Student: The target is a DUF5659 domain-containing protein from Paenibacillus: MFSENEFYYCYSMKLFKFLRMDRNISFICSGLHEKSMQKFWQFKRTEDLNKALLDFSQRHYESNKQ

The starting nanobody, numbered sequentially like the target, is: QVQLQESGGGLVQAGGSLRLSCAASGITIRYYLVAWYRQTPGKQRERIAIIISGGTTKYVDSVKGRFTISRDDAKNTMYLQMNSLIPEDTAVYYCNLYGYDQYGLSEFWGRGTQVTVSS

Predicted structure:
Amino acid sequence: MFSENEFYYCYSMKLFKFLRMDRNISFICSGLHEKSMQKFWQFKRTEDLNKALLDFSQRHYESNKQ
Amino acid sequence: QVQLQESGGGLVQAGGSLRLSCAASGITIRYYLVAWYRQTPGKQRERIAIIISGGTTKYVDSVKGRFTISRDDAKNTMYLQMNSLIPEDTAVYYCNLYGYDQYGLSEFWGRGTQVTVSS
């Protein structure tokens, strides 16, 4: 069967603000990617995260595909 | 690697039905918006059905009431049930995933499956 990664690593400040401030989803930890030095936030893949990611994706889809 | 494999296309008489399937590998569809598109030669690819966040389905007018999009996240597969087919439905049908993954915002397409409706 398909094995899903238990975590989601967010590298987008806009998405992070949406997840944390709009949807009140807490992250596990944050850090810098050792090669790119991009900041990331680690989230557990929960039902709440899944719905928030879909909501954000839909907003972006409607903005870009219309 | 991510692959989307459509199946269920073919030749059918007007008034008939087909069920298209799109099985995903290398990706879990649960976290994506899912859609079906179609394209006829010389025309732009048209989104005909989509499942948006919360499970709401949307359709273009030309297929509303005749086509039904669905997803089965446990089987990692999406479907398009096509009823009351007419020759104007003849096209290549593509499945589509759109959403955020570990690499950011991504979009994936199937290779397409031909549906031909004869009168």
């Amino acid at each position: 069967m398909f094995s899903e990664n238990e975590f989601y690593y967010c590298y987008s400040m806009k998405l992070f603000k949406f997840l944390r401030m709009d949807r009140n989803i807490s992250f596990i930890c944050s850090g810098l990617h050792e090669k790119s030095m991009q900041k990331f936030w680690q989230f557990k893949r929960t039902e709440d995260l899944n719905k928030a990611l879909l909501d954000f994706s839909q907003r972006h889809y409607e903005s870009n595909k219309q | 690697q991510v692959q989307l494999q459509e199946s269920g296309g073919g030749l059918v008489q007007a008034g008939g039905s087909l069920r298209l399937s799109c099985a995903a590998s290398g990706i879990t569809i649960r976290y994506y918006l899912v859609a079906w598109y179609r394209q006829t030669p010389g025309k732009q690819r048209e989104r005909i059905a989509i499942i948006i966040s919360g499970g709401t389905t949307k359709y273009v007018d030309s297929v509303k009431g005749r086509f039904t999009i669905s997803r089965d996240d446990a089987k990692n597969t999406m479907y398009l049930q096509m009823n009351s087919l007419i020759p104007e439905d003849t096209a290549v049908y593509y499945c589509n995933l759109y959403g955020y993954d570990q690499y950011g915002l991504s979009e994936f397409w199937g290779r397409g499956t031909q549906v031909t409706v004869s009168s």

Tutor: All structures and outcomes here are model predictions, untested by experiment.

Student: What do Y31->H and S53->I do in the binder? Y31 in CDR1 rests against target E4, R45 and N50. S53 in CDR2 contacts target L54 and hydrogen-bonds to D55 and, through its backbone, Q58.

Tutor: Predicted affinity decreases sharply, and no reliable pose emerges. Isoleucine may crowd a snug site, though either edit could be responsible.

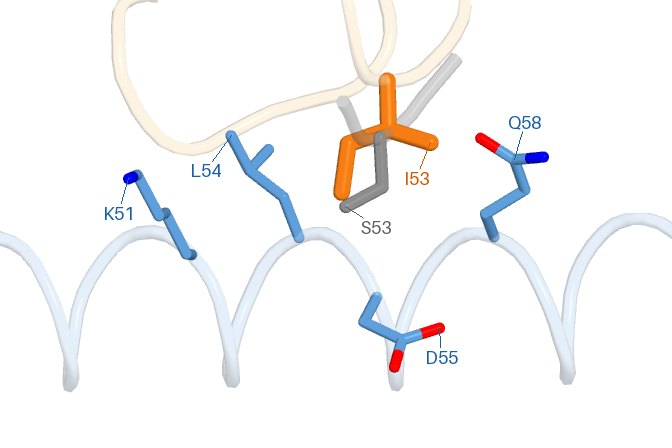
S53->I beside target K51, L54, D55 and Q58, with old side chains gray, new ones orange and target residues blue. Each close-up shows one of several predicted models, with close polar atoms joined by dashes; the text counts only contacts that most of the models share.

Student: And Y98->I with G99->R, in CDR3? Y98 lies against target H60, Y61 and K65, while G99 grazes S57.

Tutor: The pair is predicted to bind far more weakly, with no dependable placement. Losing the tyrosine's broad contact is one plausible cause.

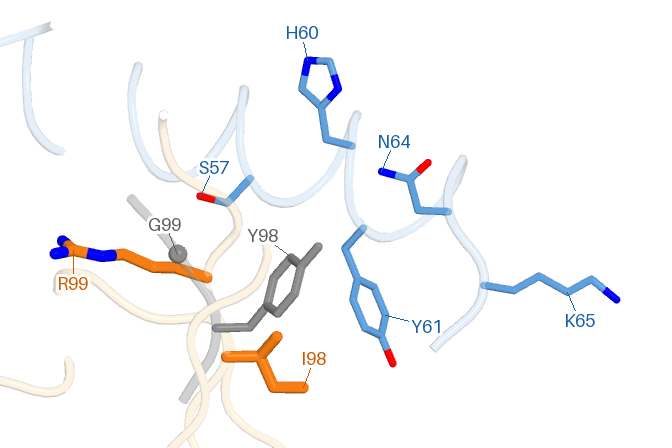
Y98->I and G99->R near target S57, H60, Y61 and K65.

Student: Suppose G99->R comes with Y31->Q and V34->L? Y31 meets target E4, R45 and N50, G99 skims S57, and V34 in CDR1 has no lasting contact.

Tutor: This comes out ahead in the prediction and becomes the parent sequence. Q31 only brushes target R45 and L54, R99 skims S57, and L34 makes no stable contact. Binder N76, Y100 and D101 each lose a contact, but Q102 gains hydrogen bonds to target Y8 and the Y9 backbone and packs against C10. The benefit may come from CDR3 resettling. Since R99 fits here, Y98->I looks the likelier problem in the previous round.

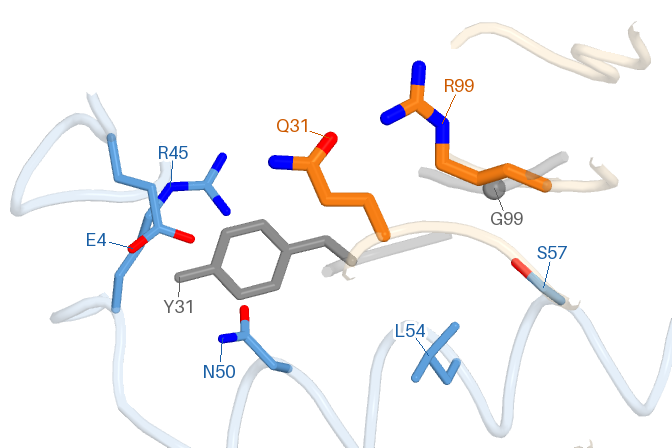
Y31->Q and G99->R with target E4, R45, N50, L54 and S57.

Student: What about I27->F and Y98->F? I27 in CDR1 has no regular partner, and Y98 now hydrogen-bonds to target H60 and leans on Y61.

Tutor: They are predicted to diminish binding greatly. F27 just reaches target F2. F98 sits against H60 and Y61 but loses the hydrogen bond, suggesting that the hydroxyl matters.

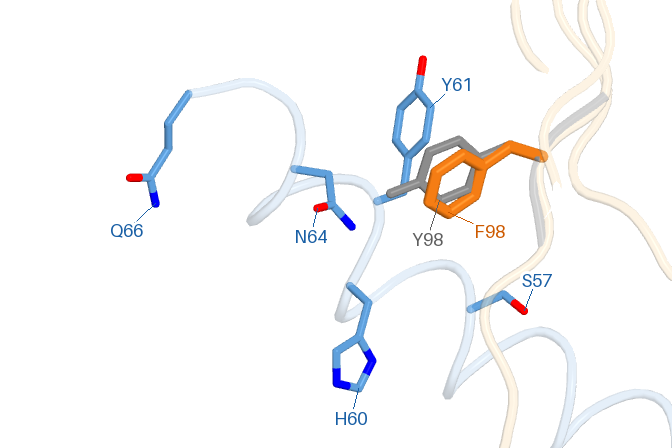
Y98->F beside target H60 and Y61.

Student: How do Y32->N and L33->I fare in CDR1? Y32 grazes target L54, and L33 nestles against S57, Q58 and Y61.

Tutor: They fall far behind in the prediction, and the binder docks differently. N32 has no steady partner, and I33 only brushes target L53 and S57. Branching nearer the backbone may spoil leucine's fit, or Y32 may support the loop.

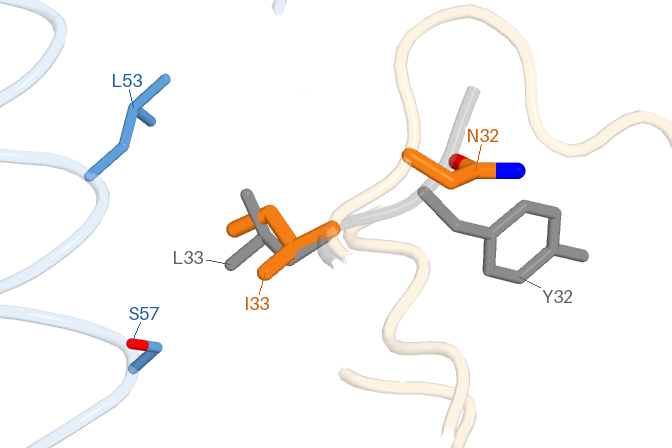
L33->I and Y32->N with target L53 and S57.

Student: And L33->H, L105->F and E107->D? L33 meets target S57, Q58 and Y61, while the two CDR3 residues have no persistent contacts.

Tutor: The combination is predicted to be very damaging. In an altered pose, H33 lies against target L53 and F105 against H60, while D107 stays unengaged. Both variants replacing L33 shift the pose, so leucine may help seat the binder.

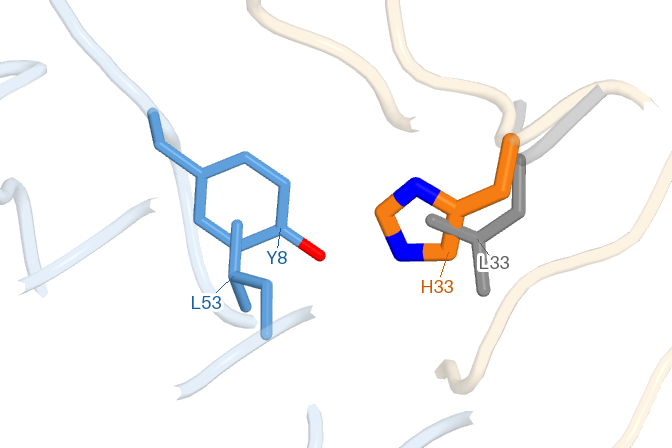
L33->H with target Y8 and L53.

Student: What happens with Q31->F and Y100->H? Q31 lightly touches target R45 and L54. Y100 in CDR3 presses on F56 and H60, and its backbone hydrogen-bonds to S57.

Tutor: Predicted affinity decreases steeply. F31 grazes target L54, H100 keeps the tyrosine's contacts and adds a hydrogen bond to H60, and binder Y98 gains one to N64. These contacts do not explain the loss.

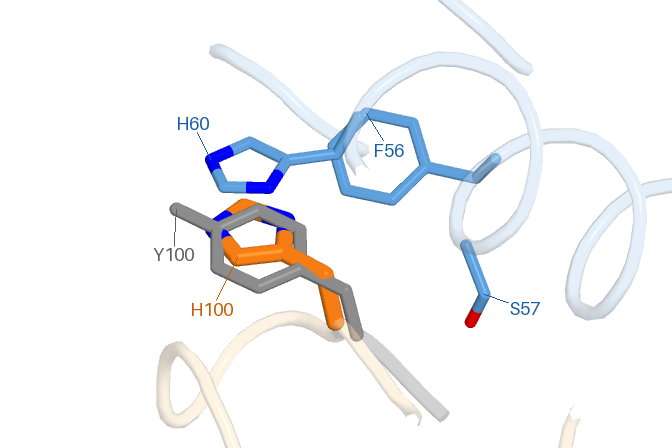
Y100->H beside target F56, S57 and H60.

Student: How about Q31->A, S53->H and L105->W? Q31 brushes target R45 and L54, S53 fits against K51, L54, D55 and Q58, and L105 has no stable partner.

Tutor: Much weaker binding is predicted, without a convincing pose. As in the first round, a bulkier residue at binder position 53 may not fit, although the other edits cloud that reading.

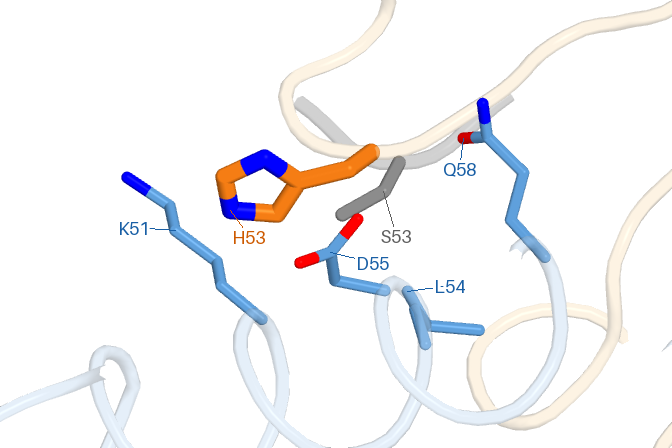
S53->H among target K51, L54, D55 and Q58.

Student: And Y98->P with Y100->D? Between them, these tyrosines contact target F56, S57, H60 and Y61.

Tutor: The variant comes out far behind in the prediction and finds no reliable position. Proline probably constrains the loop, and aspartate's charge is ill suited to the face of target F56.

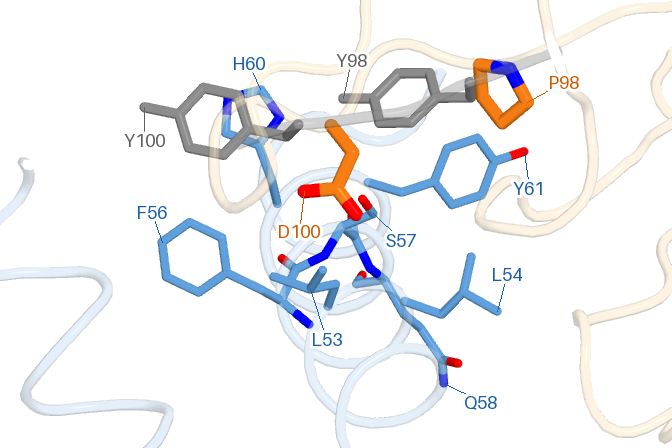
Y98->P and Y100->D near target F56, S57, H60 and Y61.

Student: What of R30->K, Y32->N and Y100->F? R30 in CDR1 forms a salt bridge with target E4, Y32 skims L54, and Y100 engages F56, S57 and H60.

Tutor: Together they are predicted to diminish binding severely, and the pose changes. K30 keeps the salt bridge and N32 has no lasting contact. F100 lies against target L15 and F56, without the backbone bond to S57. Y32->N accompanied an earlier shift too, so it may contribute.

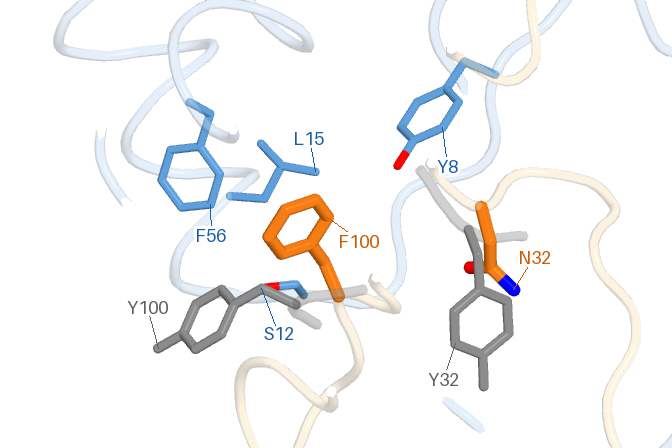
Y100->F and Y32->N with target Y8, S12, L15 and F56.

Student: What do I52->F and G55->D do in CDR2? I52 rests on target Q58, and G55 has no regular contact.

Tutor: Predicted affinity increases, and both edits join the parent sequence. F52 reaches target Y61 as well as Q58, while binder D55 has no steady partner. The added aromatic packing is the likelier explanation.

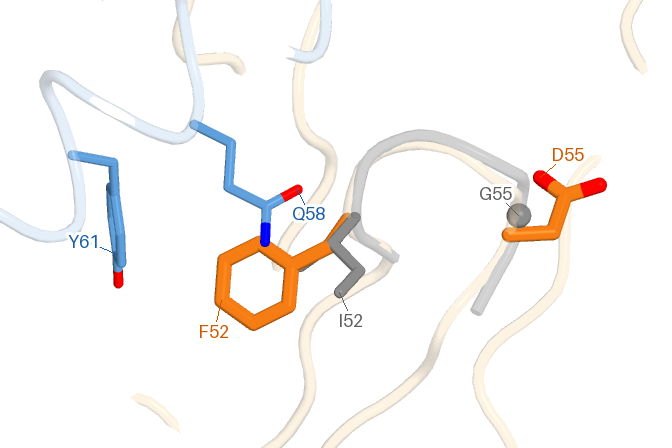
I52->F and G55->D with target Q58 and Y61.

Student: And R99->K with Y100->R? R99 grazes target S57, and Y100 sits against F56 and H60 with its backbone bonded to S57.

Tutor: This is predicted to be highly damaging. Neither new residue holds a contact. A flexible, charged arginine probably substitutes poorly for the ring against target F56.

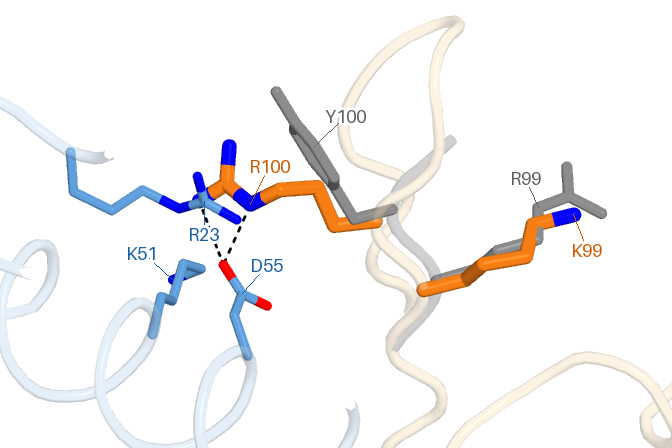
Y100->R and R99->K with target R23, K51 and D55.

Student: How about T28->Y and S53->A? T28 in CDR1 has no stable contact. S53 touches target L54 and hydrogen-bonds to D55 and, by its backbone, Q58.

Tutor: The pair is predicted to boost binding and enters the parent sequence. Y28 settles against target E4, which gains a salt bridge from binder R30 and a hydrogen bond from Q31. A53 gives up the hydrogen bond to target D55 but keeps the packing and the backbone bond. Small size seems to matter more there than a hydroxyl, and the gain may arise around E4.

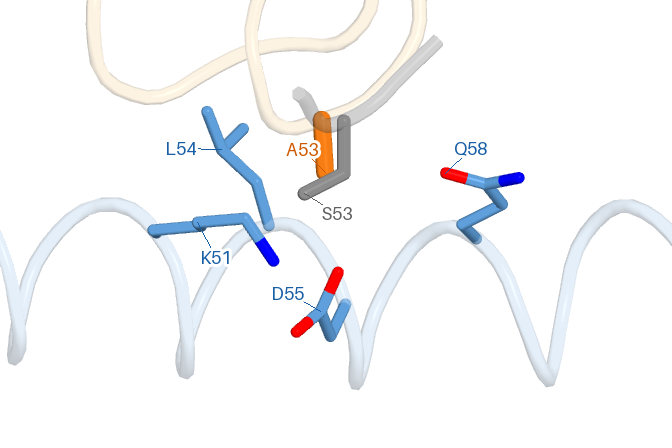
S53->A beside target K51, L54, D55 and Q58.

Student: What about Y98->L and Y103->H in CDR3? Y98 hydrogen-bonds to target H60 and leans on Y61, while Y103 brushes Y11.

Tutor: Predicted affinity decreases substantially. L98 keeps only target Y61, and H103 disengages. Binder Y28 gains a bond to the target E4 backbone, but L33 loses Q58 and Y61, framework Y37 loses its hydrogen bond to Y61, and framework R47 approaches the like-charged K65. Y98 may hold this whole patch together.

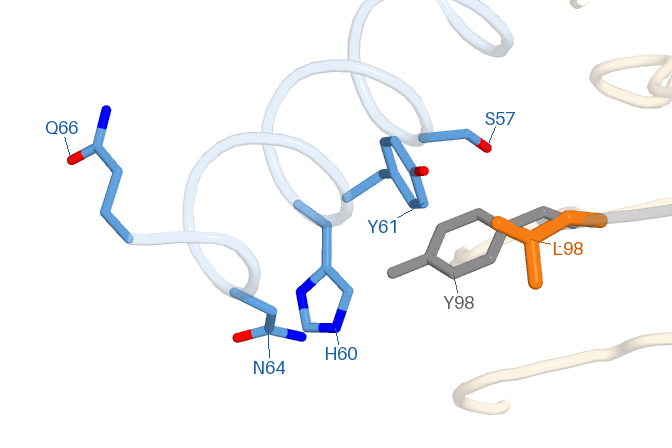
Y98->L beside target H60 and Y61.

Student: And Y32->K with F52->W? Y32 skims target L54, and F52 lies against Q58 and Y61.

Tutor: They are predicted to bind far more weakly, with no trustworthy pose. Tryptophan may be too large, or the loop may need Y32.

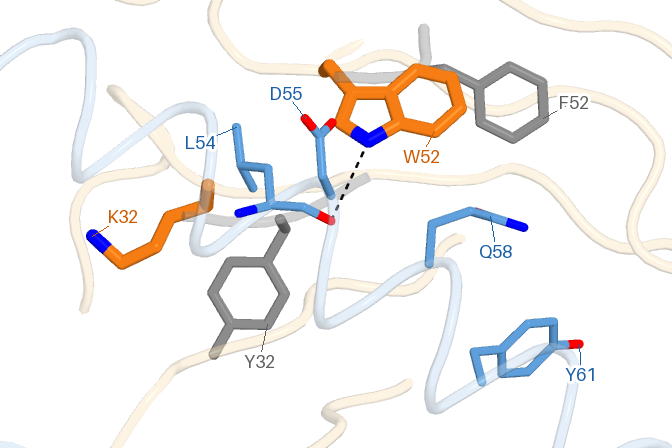
F52->W and Y32->K with target L54, D55, Q58 and Y61.

Student: What do R30->K and Y32->E do? R30 pairs with target E4 and bonds to N50 through its backbone, while Y32 grazes L54.

Tutor: They land far behind in the prediction, without a settled pose. Every variant replacing Y32 fares badly, hinting at a structural role, though it never changes alone.

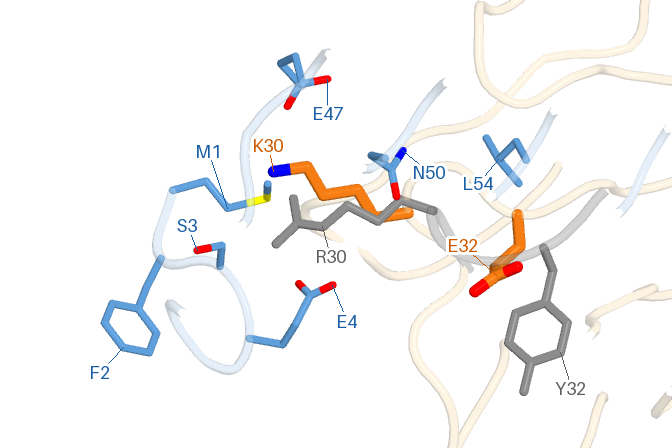
R30->K and Y32->E near target E4, N50 and L54.

Student: Which design is best overall?

Tutor: The parent sequence carrying T28->Y, Y31->Q, V34->L, I52->F, S53->A, G55->D and G99->R is predicted to bind far more tightly than the start, with a confidently modelled interface: QVQLQESGGGLVQAGGSLRLSCAASGIYIRQYLLAWYRQTPGKQRERIAIIFAGDTTKYVDSVKGRFTISRDDAKNTMYLQMNSLIPEDTAVYYCNLYRYDQYGLSEFWGRGTQVTVSS

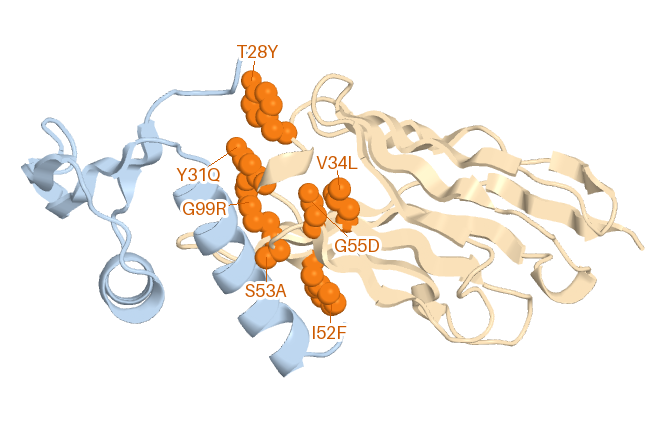
The final complex, with the target pale blue, the binder pale orange and changed side chains as orange spheres.

Student: So what does this target want?

Tutor: The predictions favor surrounding target Y61 with binder L33, I50, F52 and Y98, with hydrogen bonds from Y37 and R47. They favor tyrosines at binder 98 and 100, against target H60 and F56, and a small residue at 53, beside target L54 and D55. Binder Y28, R30 and Q31 give target E4 a ring, a positive charge and a hydrogen bond, while Q102's amide engages the target's Y8 to S12 stretch. Although every edit comes with others, the predictions argue against bulk at binder 53, charge at 100, and replacing Y32, L33 or Y98.